An arginine on a helix gives this target site a clear positive charge, a natural partner for an acidic side chain. Around it lie a greasy strand edge, a loop proline and several glutamates, so a binder here must satisfy both oil and charge.

The target is the molybdopterin synthase sulfur carrier subunit from Gemmatimonadota, a small protein that supplies sulfur for making the molybdenum cofactor. The binder is a nanobody, numbered here straight along its chain. Every structure and every verdict below is computed; none is measured.

Target sequence: MLTSRLESAAIHVQLFARYADLLGAGSVELPAEGVATVGDVLARIRALPGGSDIGSGALVAVNLRQARPDQPVSPGDEVAVLPPLAGG

Starting nanobody: QVQLQESGGGLVQAGGSLRLSCAASERTLRLLLYGWFRQGPGKEREFAAAINWSSGSTYYADSVKGRFTISRDNDKNTVYLQMNSLKPDDTAVYYCAASEFVIEELLRDLRYYAYWGQGTQVTVSS

This is the structural model for those sequences.
């Protein structure tokens, strides 16, 4: 029964402000496979339709705390991608 | 490369049932969304149903809601479409499709599915 419990796990990502407009949605689920860090999340978001316009100034929060690109992410984390406020 | 293969199509009388299957050629944890689209004679391909593989959430076009049920079998890497109370208007080629991501607002739009099967014909006679 171990194989029947294997499921594709997802990273849930919320998109804010103009990033939601760019993707046409306020949230996206990404497969956890191949996504180990905040940097991986950003790479996958930028690869979505409309995501290429998300620039290098994008901020990521994990569980309500700003995160660096090398910070790990796991299924169950609340991940948010935000535009910079100013001077970004 | 992932290949999707539909099966289970055929000829059925109105009011009858069919079960379609969509098998992925290899196990992959990267496909989060599976959908069924259909294309009737002289019509454009349209959304019928989808399932979020991770959550199990299901989505249906209004035209099939209550009559069609999408489900999955993790062990067989297979998605099913149980079609009950079939009508002549359900006659179409049914296509399985898949995506690596889930955006609920866009899952009815065929443009957001990167993987497609070849289709299986369903013909509903009166």
């Amino acid at each position: 029964m171990l194989t029947s419990r294997l499921e594709s796990a997802a990273i849930h990502v919320q998109l804010f402000a103009r990033y939601a407009d760019l993707l046409g949605a306020g949230s996206v689920e990404l497969p956890a496979e191949g996504v180990a860090t905040v940097g991986d999340v950003l790479a996958r978001i930028r690869a979505l339709p409309g995501g290429s316009d998300i620039g290098s100034g994008a901020l990521v929060a994990v569980n309500l705390r700003q995160a660096r690109p090398d910070q790990p992410v796991s299924p169950g984390d609340e991940v948010a991608v935000l535009p910079p406020l100013a001077g970004g | 490369q992932v290949q999707l293969q539909e099966s289970g199509g055929g000829l059925v009388q109105a009011g009858g049932s069919l079960r379609l299957s969509c098998a992925a050629s290899e196990r992959t944890l990267r496909l989060l969304l599976y959908g069924w689209f259909r294309q009737g004679p002289g019509k454009e391909r349209e959304f019928a149903a989808a399932i979020n593989w991770s959550s199990g959430s299901t989505y249906y076009a209004d035209s099939v809601k209550g009559r069609f049920t999408i489900s999955r079998d993790n062990d067989k890497n297979t998605v099913y479409l149980q079609m009950n109370s079939l009508k002549p208007d359900d006659t179409a080629v049914y296509y399985c499709a898949a995506s690596e991501f889930v955006i609920e607002e866009l899952l009815r739009d065929l443009r957001y599915y990167a993987y497609w099967g070849q289709g299986t014909q369903v013909t509903v006679s009166s």

The arginine is target Arg44. Target Val28, Glu29, Leu30 and Pro31 form the strand edge, Glu33 and Pro49 lie in loops, and Ser8 sits in another loop nearby. The starting nanobody is the first parent sequence. An edit that is predicted to improve it is kept, and the result becomes the next parent sequence.

### p.Ile103Asp

Would ordering p.Ile103Asp give me a better binder than I have now?

Prediction: No, a much worse binder.

Ile103, in the binder's CDR3, packs against target Val28. For Asp103 the model finds no placement it trusts, so there are no new contacts to read. A likely reason is that a charged side chain suits a greasy neighbor like Val28 poorly. The parent sequence stays as it is.

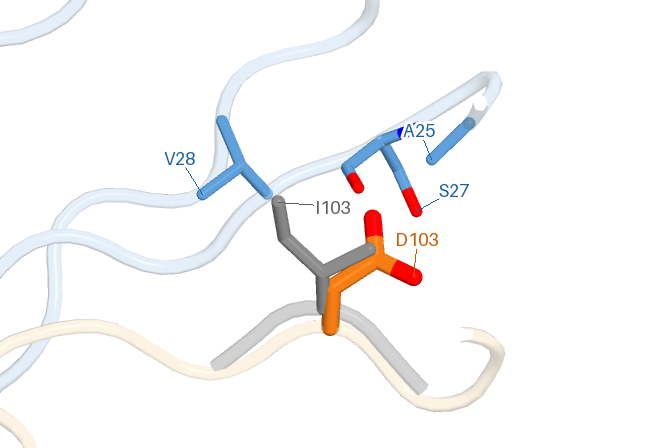
Close-up of p.Ile103Asp laid onto the earlier design's pose, with the old side chain gray, the new one orange, and target Ala25, Ser27 and Val28 blue. The close-ups each come from a single predicted structure, whose polar contacts are dashed; the text follows the consensus of the predictions, so the two can differ.

### p.Arg30Gly + p.Asn52Lys

Does p.Arg30Gly + p.Asn52Lys make this binder a better binder?

Prediction: No, a worse one.

In CDR1, Arg30 packs on target Glu33, though it also sits near the like charge of Arg44. Gly30 has no side chain and only grazes Pro31. In CDR2, Asn52 hydrogen-bonds to target Glu29, and Lys52 turns that into a salt bridge. Elsewhere, the binder loses Leu29's backbone hydrogen bond to Ser8, Ser54's hydrogen bond to the Ser8 backbone, and Arg72's salt bridge with Glu7. Those losses may outweigh the new salt bridge, but the pair cannot show which edit does the harm. The parent sequence is unchanged.

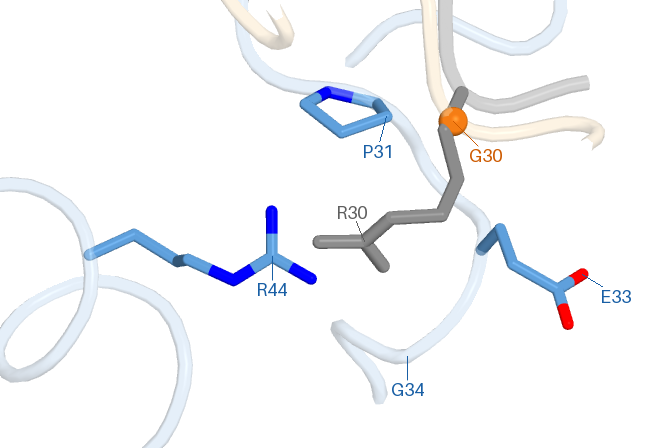
Close-up of p.Arg30Gly, with target Pro31, Glu33, Gly34 and Arg44.

### p.Tyr112Ser

Would p.Tyr112Ser likely compromise the hold of the binder on the target?

Prediction: Unlikely; the hold would probably tighten.

Tyr112, late in CDR3, packs on target Pro49. Ser112 makes no lasting contact with the target, so a contact is given up here. Meanwhile, the backbone of binder Glu100 gains a hydrogen bond to Arg44, beside the salt bridge its side chain already makes. That may be part of the gain, though the contacts do not fully explain it. This edit is kept, and the parent sequence now carries Ser112.

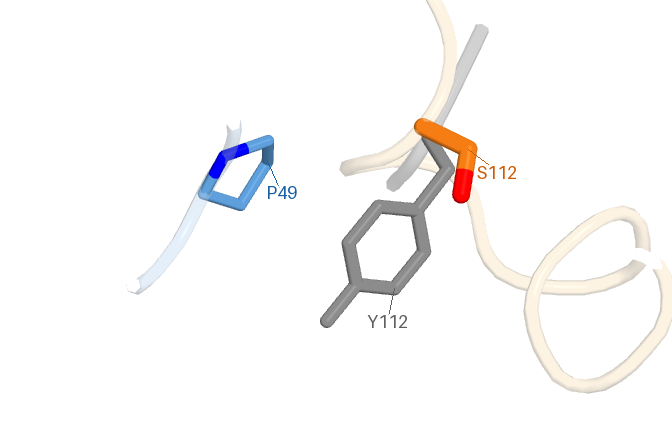
Close-up of p.Tyr112Ser, with target Pro49.

### p.Leu32Asn

How would p.Leu32Asn change the binder's engagement with the target?

Prediction: It weakens engagement severely.

Leu32, in CDR1, packs across target Glu29, Leu30 and Pro31. The modelled Asn32 has no reliable position. Asparagine is polar, so it probably makes a poor substitute for leucine beside Leu30 and Pro31. The parent sequence keeps Leu32.

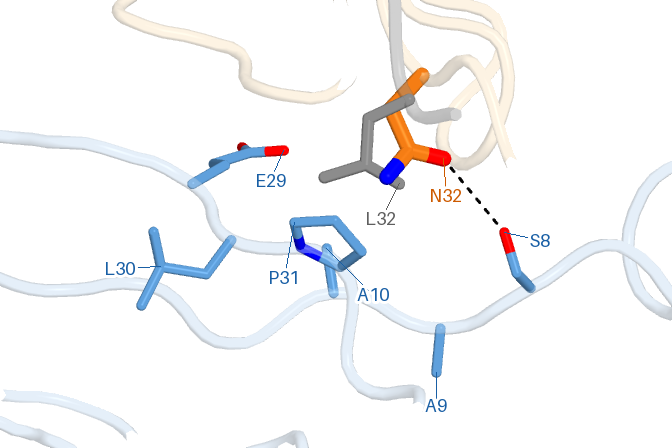
Close-up of p.Leu32Asn, with target Ser8, Ala9, Ala10, Glu29, Leu30 and Pro31.

### p.Glu105Pro

Is binding lost with p.Glu105Pro?

Prediction: Yes, binding declines.

Glu105, in CDR3, packs on target Ala25, and Pro105 does the same. The differences lie nearby: the backbone of binder Glu100 loses its hydrogen bond to Arg44, and binder Glu104 no longer sits close to the like charge of target Glu29. The lost hydrogen bond is a plausible cause of the decline. The edit is dropped.

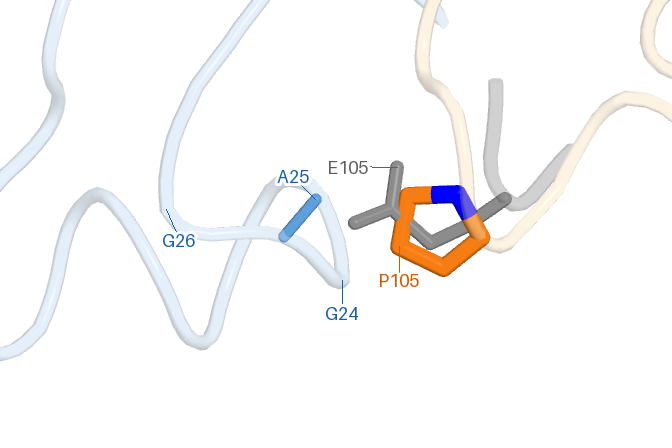
Close-up of p.Glu105Pro, with target Gly24, Ala25 and Gly26.

### p.Asn52Tyr + p.Glu105Gly

After p.Asn52Tyr + p.Glu105Gly, does binding to the target go down?

Prediction: Yes, it goes down a long way.

The parent's Asn52 hydrogen-bonds to target Glu29, and its Glu105 packs on Ala25. Neither Tyr52 nor Gly105 gets a dependable pose. Tyrosine is much bulkier than asparagine, and glycine offers no side chain for packing; either change could hurt, and the pair does not separate them. The parent sequence stands.

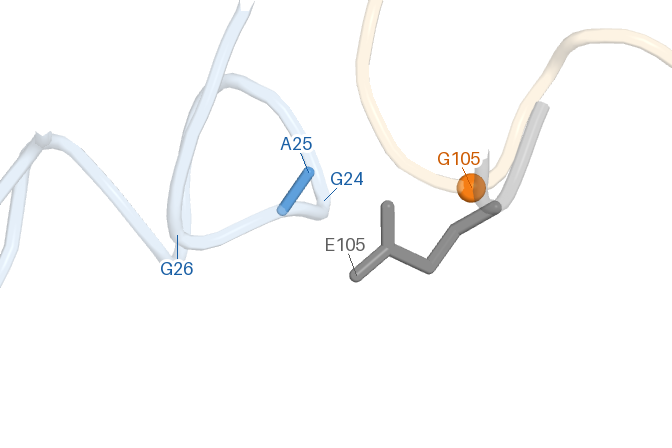
Close-up of p.Glu105Gly laid onto the earlier design's pose, with target Gly24, Ala25 and Gly26.

### p.Leu29Lys + p.Phe101Gly

Would ordering p.Leu29Lys + p.Phe101Gly give me a better binder than I have now?

Prediction: No, a far worse binder.

Leu29, in CDR1, packs on target Glu33. Phe101, in CDR3, covers Val28, Leu48 and Pro49. The model cannot place Lys29 or Gly101 with confidence. Removing the aromatic ring probably uncovers that greasy patch, but the share owed to each edit remains unknown. Neither is carried forward.

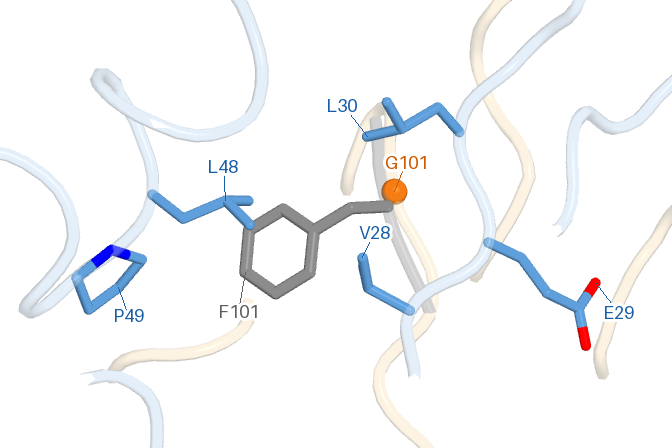
Close-up of p.Phe101Gly laid onto the earlier design's pose, with target Val28, Glu29, Leu30, Leu48 and Pro49.

### p.Ser54Asp

Does p.Ser54Asp make this binder a better binder?

Prediction: No, a much worse one.

Ser54, in CDR2, lightly brushes target Glu7, Ser8, Ala9 and Ala10. Asp54 yields no pose worth trusting. One inference is that a negative charge is unwelcome near Glu7, which is negative too. Ser54 stays.

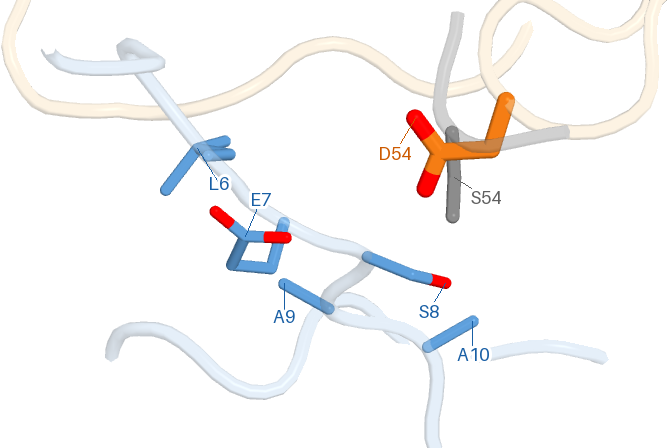
Close-up of p.Ser54Asp, with target Leu6, Glu7, Ser8, Ala9 and Ala10.

### p.Val102Pro

Would p.Val102Pro likely compromise the hold of the binder on the target?

Prediction: Yes, very likely compromising it, and badly.

Val102, in CDR3, pairs backbone to backbone with target Glu29 through a hydrogen bond, and also packs on it. With Pro102, no convincing pose emerges. Proline's backbone is less able to hydrogen-bond than valine's, which may break this pairing. The parent sequence keeps Val102.

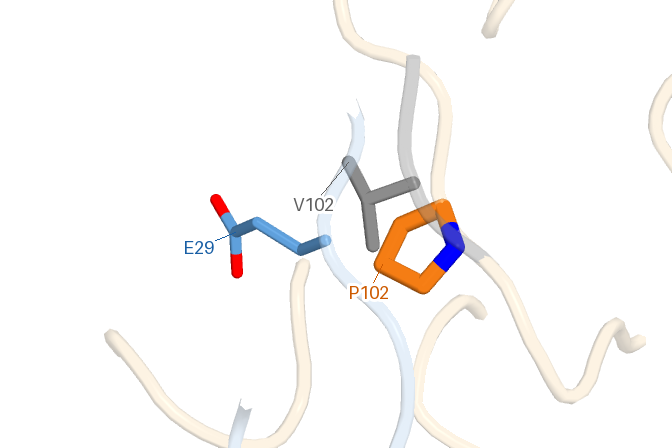
Close-up of p.Val102Pro laid onto the earlier design's pose, with target Glu29.

### p.Leu32Ala

How would p.Leu32Ala change the binder's engagement with the target?

Prediction: It weakens engagement greatly.

This variant returns to Leu32 and its packing on target Glu29, Leu30 and Pro31. Alanine is nonpolar like leucine, but much smaller. Ala32 has no confidently modelled position, perhaps because it covers too little of the surface. The edit is not kept.

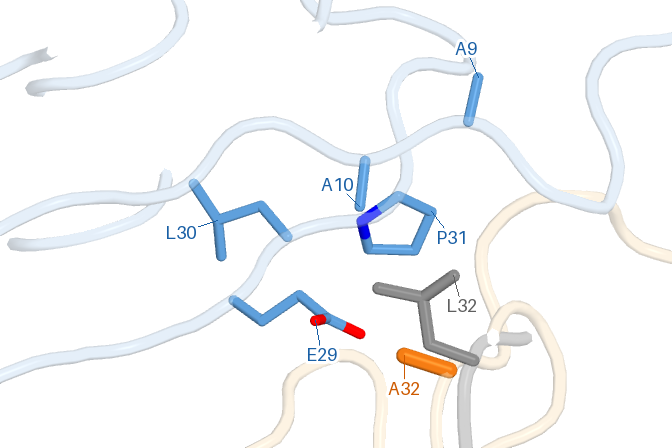
Close-up of p.Leu32Ala, with target Ala9, Ala10, Glu29, Leu30 and Pro31.

### p.Leu32Val + p.Val102Thr

Is binding lost with p.Leu32Val + p.Val102Thr?

Prediction: Yes, binding declines sharply.

Leu32 packs on target Glu29, Leu30 and Pro31, while Val102 holds Glu29 by backbone hydrogen bonding and packing. Both edits look mild: valine is a little smaller than leucine, and threonine is a more polar match for valine's shape. Even so, neither new residue has a pose to rely on, and the result cannot be assigned to one of them. Both are left out.

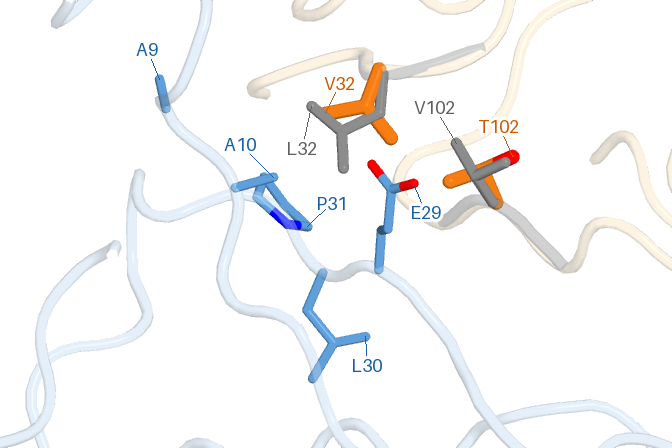
Close-up of p.Leu32Val + p.Val102Thr laid onto the earlier design's pose, with target Ala9, Ala10, Glu29, Leu30 and Pro31.

### p.Ser55His + p.Glu105Phe

After p.Ser55His + p.Glu105Phe, does binding to the target go down?

Prediction: Yes, it goes down by a wide margin.

Ser55, in CDR2, has no lasting contact in the parent, and His55 gains a hydrogen bond to target Glu29. Phe105, however, loses Glu105's packing on Ala25. Binder Glu104 also moves away from the like charge of Glu29. The contacts do not account for so large a drop, nor do they say which edit matters more. The parent sequence remains.

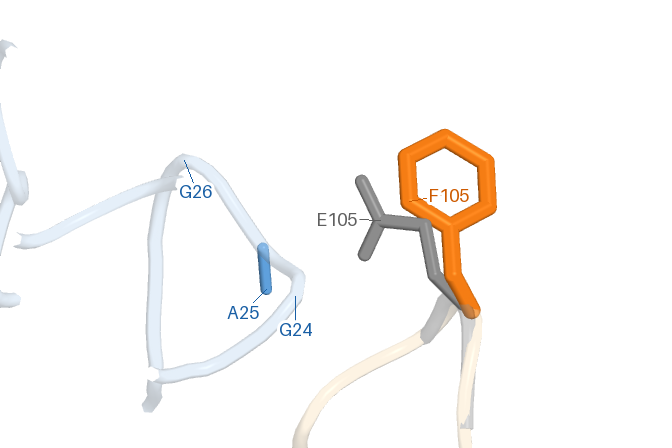
Close-up of p.Glu105Phe, with target Gly24, Ala25 and Gly26.

### p.Leu29Val

Would ordering p.Leu29Val give me a better binder than I have now?

Prediction: No, a far worse binder.

Leu29 packs on target Glu33, and Val29 keeps no steady contact. The backbone hydrogen bond from binder Glu100 to Arg44 disappears as well, as does the closeness of binder Glu104 to target Glu29. Valine's shorter side chain may simply not reach. Leu29 is retained.

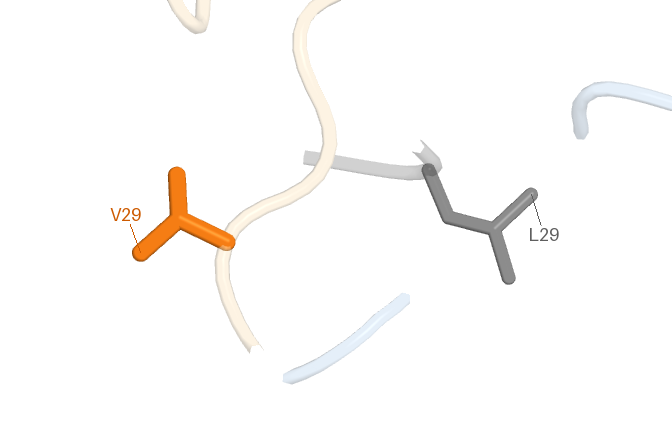
Close-up of p.Leu29Val, with the old binder laid onto the new pose and no target residue close enough to be drawn.

### p.Leu32Gly

Does p.Leu32Gly make this binder a better binder?

Prediction: No, a much worse one.

Glycine removes the whole side chain that packs on target Glu29, Leu30 and Pro31. The model gives Gly32 no credible placement. Losing that greasy surface is the likely problem. The parent sequence holds on to Leu32.

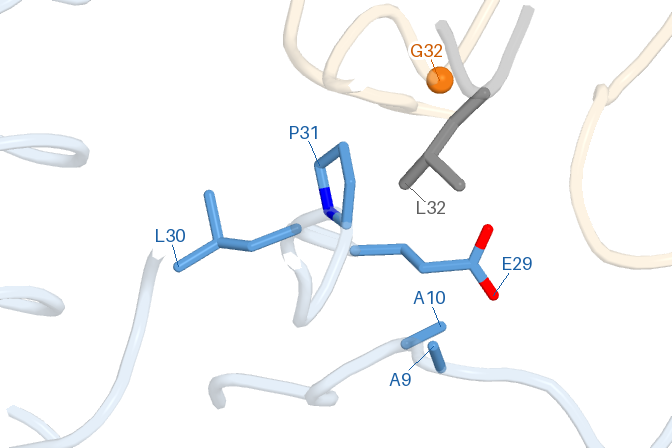
Close-up of p.Leu32Gly, with target Ala9, Ala10, Glu29, Leu30 and Pro31.

### p.Ser54Glu

Would p.Ser54Glu likely compromise the hold of the binder on the target?

Prediction: Yes, compromising it heavily.

Ser54 touches target Glu7, Ser8, Ala9 and Ala10 only lightly. Glu54 does no better, grazing Leu6, Ser8 and Ala9. Binder Glu104 also leaves the neighborhood of target Glu29. As with aspartate here, a negative charge near Glu7 is a reasonable suspect. The edit goes no further.

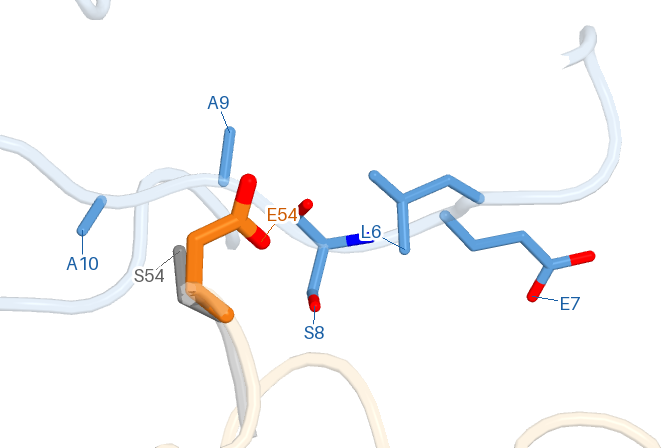
Close-up of p.Ser54Glu, with target Leu6, Glu7, Ser8, Ala9 and Ala10.

### p.Glu100Asp + p.Phe101Tyr

How would p.Glu100Asp + p.Phe101Tyr change the binder's engagement with the target?

Prediction: It strengthens engagement.

Asp100 keeps both of Glu100's links to target Arg44, the salt bridge and the backbone hydrogen bond. Tyr101 still packs on Val28 and Leu48, but no longer on Pro49. Glu105 loses its packing on Ala25, and binder Glu104 is no longer near target Glu29. Less like-charge crowding might help, yet the same change accompanies several weaker variants, so it cannot be the whole story. The contacts leave the gain largely unexplained, and the edits share the credit. Both are kept.

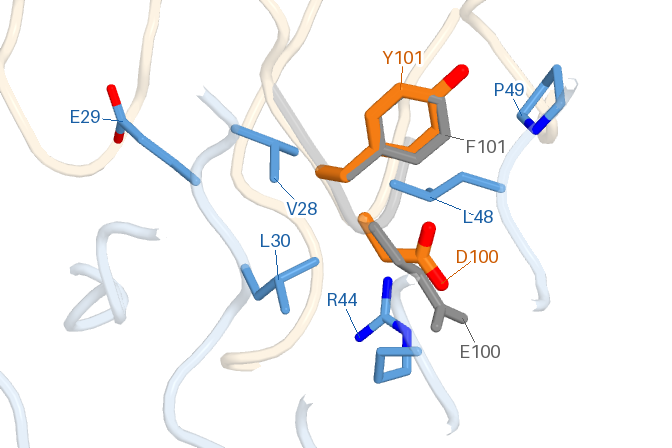
Close-up of p.Phe101Tyr + p.Glu100Asp, with target Val28, Glu29, Leu30, Arg44, Leu48 and Pro49.

### The best design and what the site wants

This last variant is the best overall. It differs from the starting nanobody by p.Tyr112Ser, p.Glu100Asp and p.Phe101Tyr, and is predicted to bind far better, with a confidently modelled interface.

Final nanobody: QVQLQESGGGLVQAGGSLRLSCAASERTLRLLLYGWFRQGPGKEREFAAAINWSSGSTYYADSVKGRFTISRDNDKNTVYLQMNSLKPDDTAVYYCAASDYVIEELLRDLRSYAYWGQGTQVTVSS

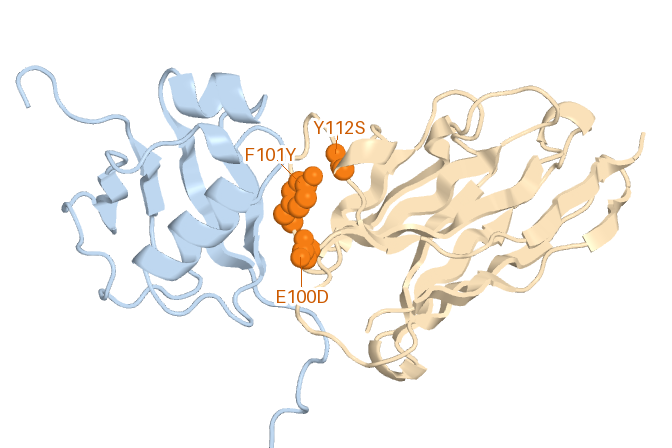
The whole final complex, with the target pale blue, the binder pale orange, and the side chains that differ from the start shown as orange spheres.

The predictions favor a greasy core framed by a few polar links. Position 32 wants leucine, against target Glu29, Leu30 and Pro31: asparagine, alanine and glycine each fail badly alone, and valine fails in a pair. Position 29 also favors leucine over the shorter valine. Position 103 favors isoleucine on Val28, where a charge is best avoided. Position 102 favors valine, whose backbone pairs with Glu29, and proline is a poor choice.

For Arg44, the predictions favor an acid at position 100, either glutamate or aspartate. Position 101 suits an aromatic, phenylalanine or tyrosine, over Val28 and Leu48. Position 54 favors small, neutral serine over either acid near Glu7. At position 112, serine is preferred to tyrosine, so more contact is not always better.

Other lessons are less certain. Asn52 and Arg30 are worth keeping, but their replacements are tested only in pairs. At position 105, proline alone is unfavorable, yet the best design manages without Glu105's contact to Ala25.